User: The target is a regulator protein from Staphylococcus: MNINTRIRLVLGCYSLVKTVNESLRYAYHMNMQQFKILLFIKDYSTAHERPLTIQTLVIKEHCNKAMMLKYLAQLYAMHWISKKRNPNDQRRLIIYMTKIQHKKIEHLLQEIKKIIANYDIDAKLDLHCHFKLKEFMDVKVLHDDFELTSLHDSIHLDELFILGLIYLYPNAYNMAQLKYVIEQHNMYITPLIKSLVDKKYIYKERCRTDERQIRIGIKTDKLSQVKLLFNECYNTIVNHLELTHI

My starting design is a 68-residue minibinder: SKKKKKLLKKLKKKLKKLKKMKKKIKKKKKKNKKSGGDPTKFSSKLFEVISAINRLRFLILVFIPPDD

Structure prediction before any mutation:
């Protein structure tokens, strides 16, 4: 598989995660951690008959108790979950879902499955992505981890996205075009470009035919490092998603 | 490159329509909340429209680059 195909997969996974995050936030007022907690409650409820306590959620979701209580209060207020007193210990709350709430979360899962299925990752990227919801959640964890000590030079995911676009299309973007495109994804390009220039990954130069245009390119001595970053991201995504390695 | 420009113009026009629809649905959802109504159908429609917007942005960015 060539490097450009790997870059497109990495950019596609980044865009998919951002799309689900933005859709949950604006349509359902839910962040990804709340969605992860909601999925755990749903799965626990179907696995039968032990009461789900807040202590269990804190342990399993690695979320401090104060933040867990805040997220549960918001999910309860939005009617995603229910709560009742433990009949054997009135100081403790049991978290559960009604049948209506199960249908509600199942509908949300189908909406997310549509996003995953409609994303054009497979036809142009030589991948057939049949993401299960767990695999999508692993991509979310990976997205958060990609600002990661595992990536060289502490390159942030938004910076990696810019590097990928410039690598794929080295002559297609001036500064104004890149700014317009990137700000549509809720990113502020000026700090990102400054950071990449400071890290010596990219250069800016005025166009010879139009001095008002500023071209952006990857420095020649950084091309191998950019390939390494994207190959490492690709391998990490594939391993975490349990995709078949052919 | 004539086919590429026609496709890009068509996709940008569709993107503008989706952005207008998003705005209308947000307003209707806000009115419905003030009336105490069930927001579920507006949230589901908004979810669909936001995801369509972002998918079109990604398609334009990665598969239909601007002319050099």
């Amino acid at each position: 598989m060539n490097i450009n195909t790997r870059i497109r997969l990495v950019l596609g996974c980044y865009s998919l995660v951002k799309t689900v995050n933005e859709s949950l936030r604006y349509a359902y007022h839910m962040n990804m951690q709340q969605f992860k907690i909601l999925l755990f409650i749903k799965d626990y409820s179907t696995a039968h008959e032990r009461p789900l306590t807040i202590q269990t959620l804190v342990i399993k979701e690695h979320c401090n108790k104060a933040m867990m209580l805040k997220y549960l209060a918001q999910l309860y207020a939005m009617h995603w979950i229910s709560k009742k007193r433990n009949p054997n210990d009135q100081r403790r709350l049991i978290i559960y879902m009604t049948k209506i709430q199960h249908k509600k979360i199942e509908h949300l899962l189908q909406e997310i499955k549509k996003i995953i299925a409609n994303y054009d990752i497979d036809a142009k990227l030589d991948l057939h992505c049949h993401f299960k919801l767990k695999e999508f959640m692993d991509v979310k964890v990976l997205h958060d981890d990609f600002e990661l000590t595992s990536l060289h030079d502490s390159i942030h995911l938004d910076e990696l996205f810019i590097l990928g676009l410039i690598y794929l299309y080295p002559n297609a973007y001036n500064m104004a075009q890149l700014k317009y495109v990137i700000e549509q994804h809720n990113m502020y390009i000026t700090p990102l470009i400054k950071s990449l220039v400071d890290k010596k990954y990219i250069y800016k130069e005025r166009c010879r035919t139009d001095e008002r245009q500023i071209r952006i390119g990857i420095k020649t001595d950084k091309l191998s490092q950019v390939k390494l970053l994207f190959n490492e991201c690709y391998n990490t995504i594939v391993n975490h998603l349990e995709l078949t390695h052919i | 490159s004539k086919k590429k420009k026609k496709l890009l113009k068509k996709l940008k026009k569709k993107l503008k329509k989706l952005k207008k629809m998003k705005k209308k649905i947000k307003k209707k959802k806000k009115k419905n909340k003030k009336s105490g109504g069930d927001p579920t159908k507006f949230s589901s429609k908004l979810f669909e429209v936001i995801s369509a917007i972002n998918r079109l942005r990604f398609l334009i960015l990665v598969f239909i680059p601007p002319d050099d």

How does it sit on the target?

Advisor: Every structure and binding effect discussed here is computed, not measured in a laboratory. The binder lies against the target mainly through its second helix. Its Phe47 sits among target residues including Leu24, Tyr28 and Ile115, while its Phe58 and Leu61 reach target Leu11 and Phe161, respectively. The first helix adds hydrogen bonds, and the tail rests near target Tyr173.

User: Binder Asn54, in the second helix, touches target Thr19 and hydrogen-bonds to Glu22. Does N54M strengthen the binder's hold?

Advisor: Yes, it is predicted to strengthen binding, and it is kept. Methionine lies against target Lys18, Thr19 and Glu22, and binder Ser44 gains a hydrogen bond to target His107. Covering the carbon portions of those polar side chains probably outweighs the lost bond.

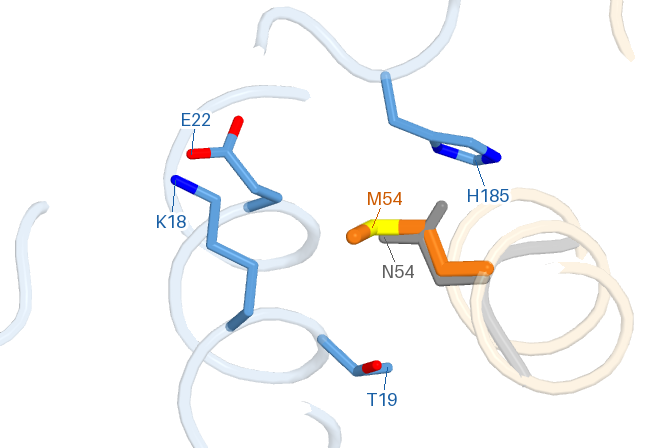
N54M is shown with the old side chain gray, the new one orange, and target Lys18, Thr19, Glu22 and His185 blue. Each close-up shows one of several predicted models, with close polar atoms joined by dashes; the text counts only contacts that most of the models share.

User: Binder Phe47 nestles against target Leu24, Tyr28 and Ile115, while binder Phe63 and Pro66 graze target Arg8 and Tyr173, respectively. Would I regret ordering F47Y+F63D+P66Y?

Advisor: Probably; predicted binding gets far worse. No reliable bound arrangement emerges, so contacts cannot tell us which mutation is responsible.

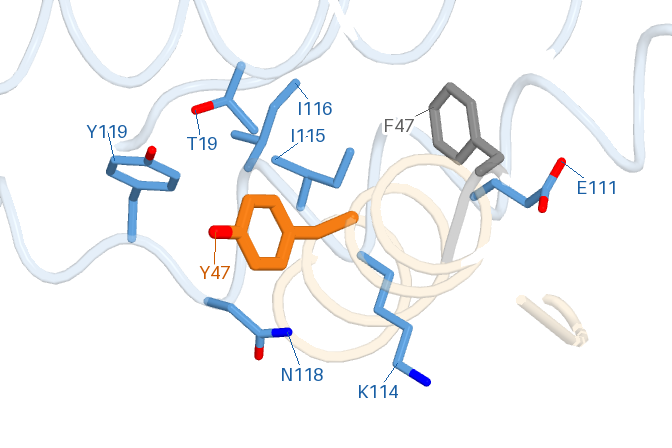
F47Y is overlaid on the earlier design's pose, with target residues including Glu111, Ile115 and Tyr119.

User: Binder Met54 touches target Lys18, Thr19 and Glu22. Binder Arg57 hydrogen-bonds to target Gln184, and binder Val62 meets target Leu11 and Phe161. Judge M54N+R57L+V62Q: does binding drop?

Advisor: Yes, it drops sharply in the prediction, leaving no trustworthy placement. Undoing the methionine, removing arginine's hydrogen bond and making a hydrophobic contact polar could all contribute.

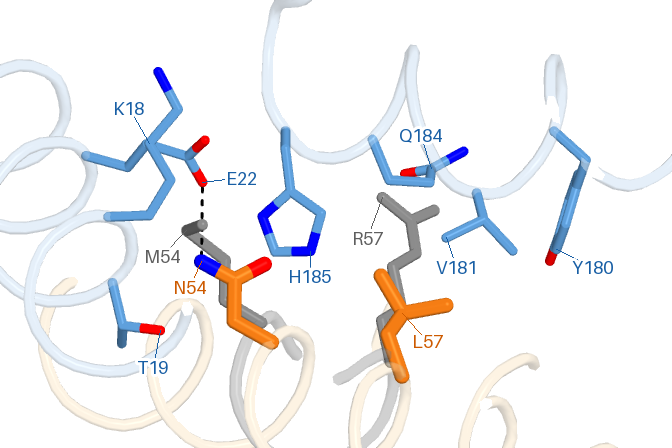
M54N and R57L appear with target residues including Thr19, Glu22, Gln184 and His185.

User: Binder Ile53 has no lasting target contact, while Leu61 touches target Val181 and bonds through its backbone to target Tyr173. True or false: I53H+L61I binds less tightly than the best design so far.

Advisor: False; predicted binding is roughly equal, and the pair is not kept. Binder His53 remains unengaged, and Ile61 meets target Leu165, Val181 and His185. A similarly sized hydrophobic side chain seems to serve here.

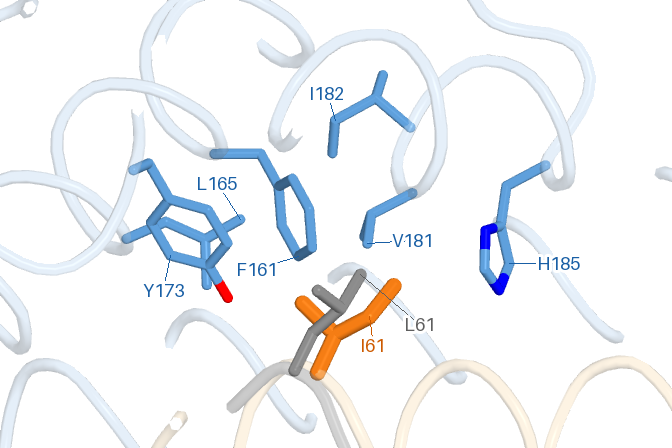
L61I is shown among target residues including Leu165, Tyr173, Val181 and His185.

User: Return to binder Phe47, beside target Leu24, Tyr28, Ile112 and Ile115. Would F47Y alone bind any differently from the best design so far?

Advisor: Yes, far more weakly by prediction, with no dependable pose. The only addition is a hydroxyl, which may be costly to bury in this largely hydrophobic pocket. That could suffice to explain the earlier triple containing F47Y, though it does not clear the other mutations.

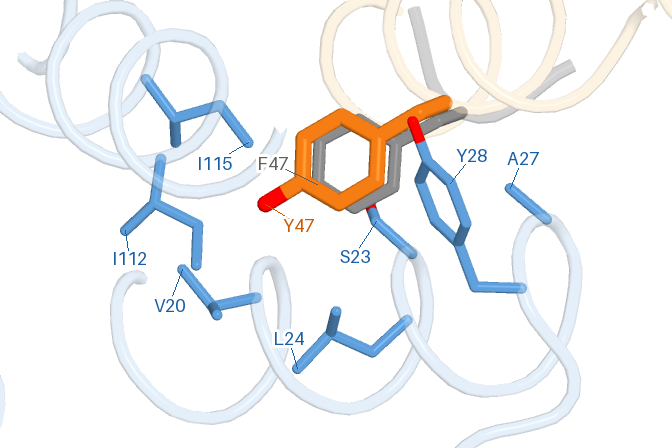
F47Y appears with target residues including Leu24, Tyr28, Ile112 and Ile115.

User: Binder Lys29, in the first helix, brushes target His29, and binder Thr40, in the second, brushes target Met78. Does K29Q+T40I strengthen binding?

Advisor: No, modelled binding stays roughly where it was, so neither is kept. Binder Gln29 makes only glancing contact. Ile40 settles against target Trp80 and Lys104, but binder Ser44 loses its bond to target His107, perhaps cancelling the gain.

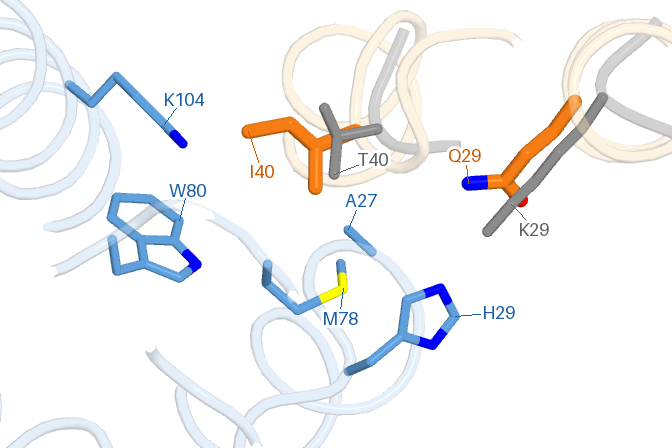
T40I and K29Q are shown with target Ala27, His29, Met78, Trp80 and Lys104.

User: Binder Glu48 has no persistent partner, and Pro65, ending the second helix, rests on target Tyr169. Is E48K+P65G something I'd regret ordering?

Advisor: No, it improves predicted binding, and both join N54M. Binder Lys48 now touches target Glu111, while binder Gly65 skims target Tyr169 and Tyr173. A positive charge near glutamate may help, as may a more flexible helix end, but this step cannot separate them.

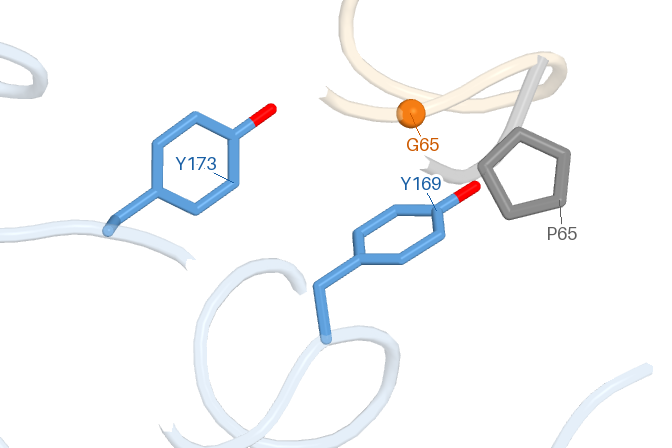
P65G appears beside target Tyr169 and Tyr173.

User: Binder Lys19 currently has no stable contact. Ser44 bonds through its backbone to target Tyr28, and binder Arg55 bonds to the backbone of target Asn118. Judge K19Q+S44Y+R55K: does binding drop?

Advisor: Yes, it is predicted to drop. Binder Gln19 stays unengaged, and Tyr44 leans on target Tyr28 and His107. Binder Lys55 retains contact with target Tyr119 but loses Asn118. The missing hydrogen bonds are a plausible cause.

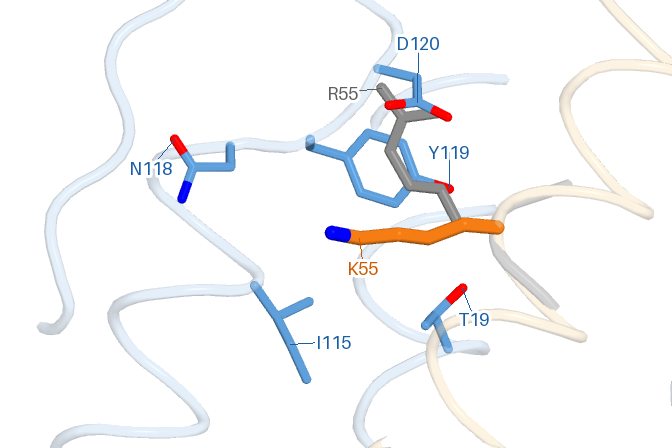
R55K is shown with target residues including Asn118, Tyr119 and Asp120.

User: Binder Phe47 fills its pocket, Ser51 touches target Ile115, and binder Arg57 bonds to target Gln184. True or false: F47R+S51P+R57G binds less tightly than the best design so far.

Advisor: True, it is expected to bind far less tightly. Binder Arg47 reaches only target Ala27 and Tyr28, and binder Gly57 merely grazes target Val181. The proline still touches target Ile115. An underfilled pocket, lost hydrogen bonds and a helix destabilized by proline and glycine are all possible reasons.

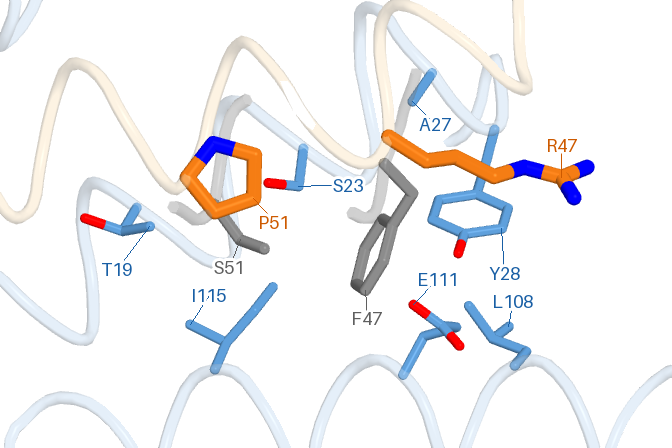
F47R and S51P appear with target residues including Ala27, Tyr28 and Ile115.

User: Binder Lys22, in the first helix, lightly touches target Tyr26, and binder Leu56 has no regular partner. Would K22Q+L56T change binding?

Advisor: No, the computed binding is essentially no different, and the pair is set aside. Neither new residue holds a target contact, which may explain the indifference, although binder Lys48 leaves target Glu111.

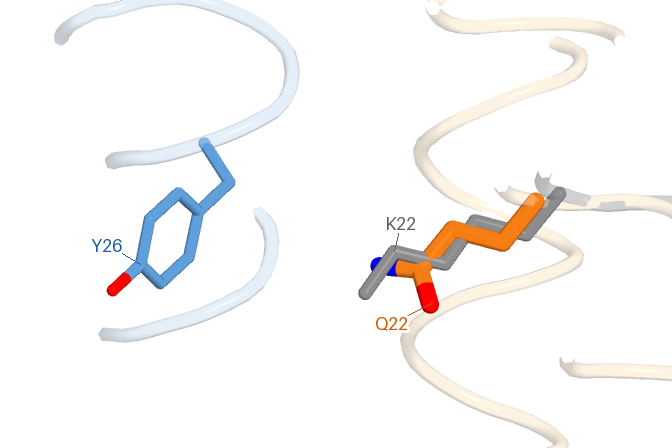
K22Q is shown with target Tyr26.

User: Binder Phe47 spans target residues from Ser23 and Leu24 across to Leu108 and Ile112. Does F47V strengthen the hold?

Advisor: No, predicted binding stays about level, so phenylalanine remains. Valine touches just target Ser23, Tyr28 and Ile115, while contacts shift elsewhere, including a new bond from binder Lys19 to target Gln184. The pocket apparently tolerates a smaller nonpolar group better than tyrosine's added hydroxyl.

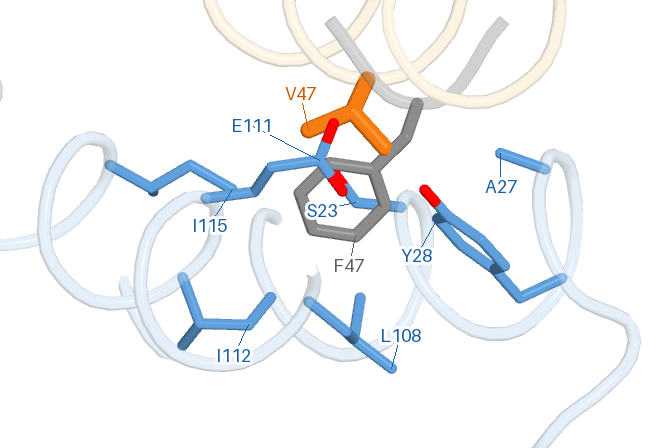
F47V appears among target residues including Ser23, Tyr28 and Ile115.

User: Binder Phe58 lies against target Ser15, Lys18, Phe161 and His185, and binder Ile64 brushes target Tyr169. Would I regret ordering F58Y+I64M?

Advisor: Probably; modelled binding gets worse. Binder Tyr58 hydrogen-bonds to the backbone of target Gly12 but leaves Phe161 and His185, while binder Met64 finds no lasting contact. The new bond may not repay the lost packing, though neither mutation is tested alone.

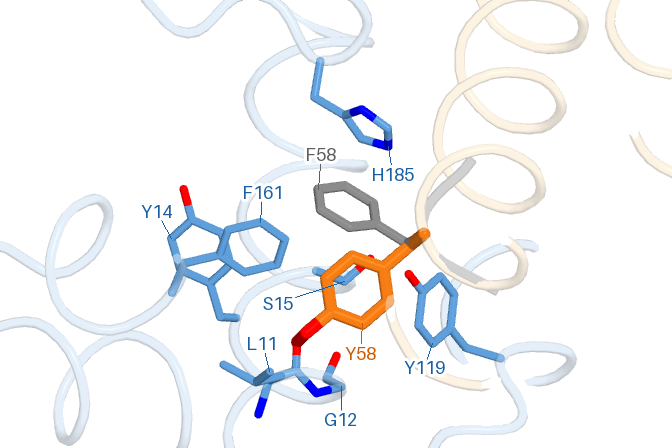
F58Y is shown with target residues including Leu11, Gly12, Ser15 and Phe161.

User: Binder Val62 contacts target Arg8, Leu11 and Phe161, and its backbone bonds to target Tyr169. Judge V62E: does binding drop?

Advisor: Yes, predicted binding drops steeply. The binder shifts, its glutamate only skims target Tyr169, and its Leu61 loses target Phe161. This hydrophobic patch probably resists burying a negative charge, even with arginine nearby.

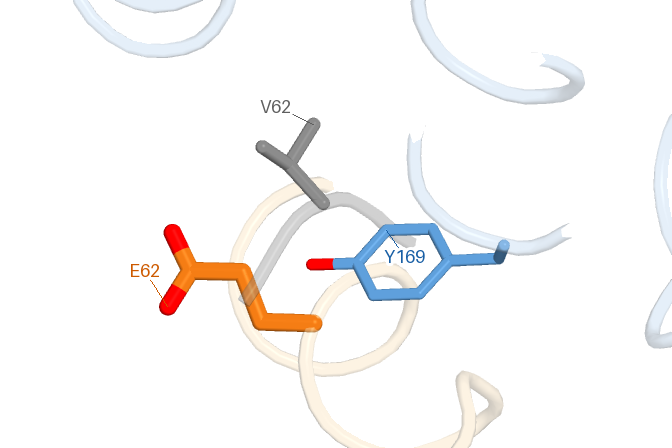
V62E appears near target Tyr169, with the old binder overlaid on the new pose.

User: Binder Met54 covers target Lys18, Thr19 and Glu22. True or false: M54A binds less tightly than the best design so far.

Advisor: True, it is predicted to bind less tightly. Alanine reaches only target Thr19. Together with the asparagine comparison, this suggests that methionine's nonpolar length matters.

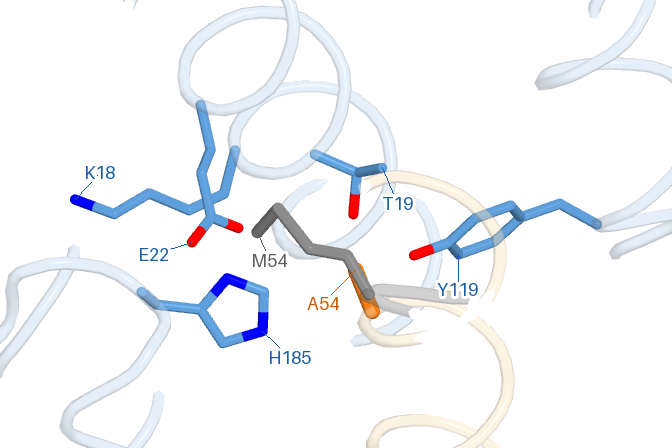
M54A is shown with target residues including Lys18, Thr19 and Glu22.

User: In the binder's first helix, Lys12 has no stable partner and Lys22 grazes target Tyr26. Its tail residue Pro66 rests on target Tyr169, Ala172 and Tyr173. Would K12Y+K22Q+P66E bind any differently?

Advisor: Yes, more strongly by prediction, and all three are kept. The pose shifts: binder Tyr12 meets target Tyr180 and Val181, binder Gln22 hydrogen-bonds to target Gln184, and binder Glu66 touches target Tyr169. Binder Arg57 gains a bond to the backbone of target Val181, while binder Lys48 and Val62 lose contacts. Fuller use of the first helix may explain the gain, but no single mutation can be credited.

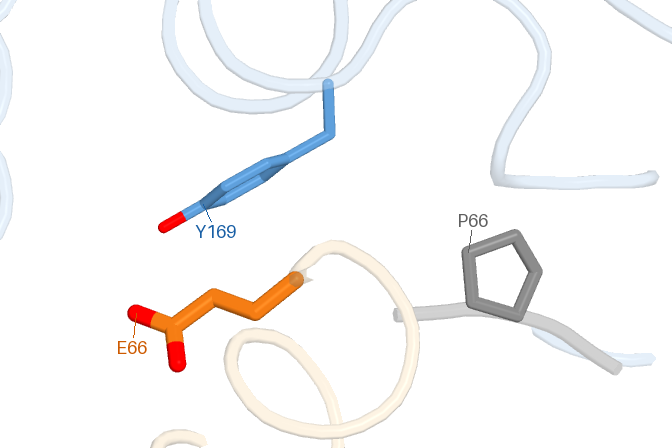
P66E appears beside target Tyr169, with the old binder superimposed on the new pose.

User: Which design is best overall?

Advisor: It carries K12Y+K22Q+E48K+N54M+P65G+P66E: SKKKKKLLKKLYKKLKKLKKMQKKIKKKKKKNKKSGGDPTKFSSKLFKVISAIMRLRFLILVFIGEDD

It is predicted to bind far better than the start, with a confidently modelled interface.

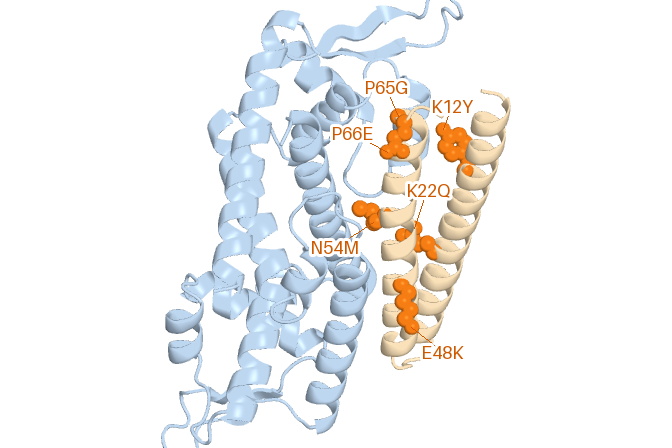
The final complex shows the target in pale blue and the binder in pale orange, with side chains that differ from the start as orange spheres.

User: What does this target want from a binder?

Advisor: The predictions favor a helix with a mostly nonpolar face. On the binder, that means phenylalanine or valine at 47, a long methionine at 54, phenylalanine at 58, leucine or isoleucine at 61, and valine at 62. Binder Arg57 and Gln22 supply hydrogen bonds to target Gln184, and binder Tyr12 extends the packing to target Tyr180. Only positions 47, 54 and 62 are tested alone, so the other preferences are less certain.

The predictions argue against tyrosine at 47, glutamate at 62 and shortening the side chain at 54. More tentatively, they also disfavor giving up the arginine hydrogen bonds or placing proline and glycine in the middle of the binding helix.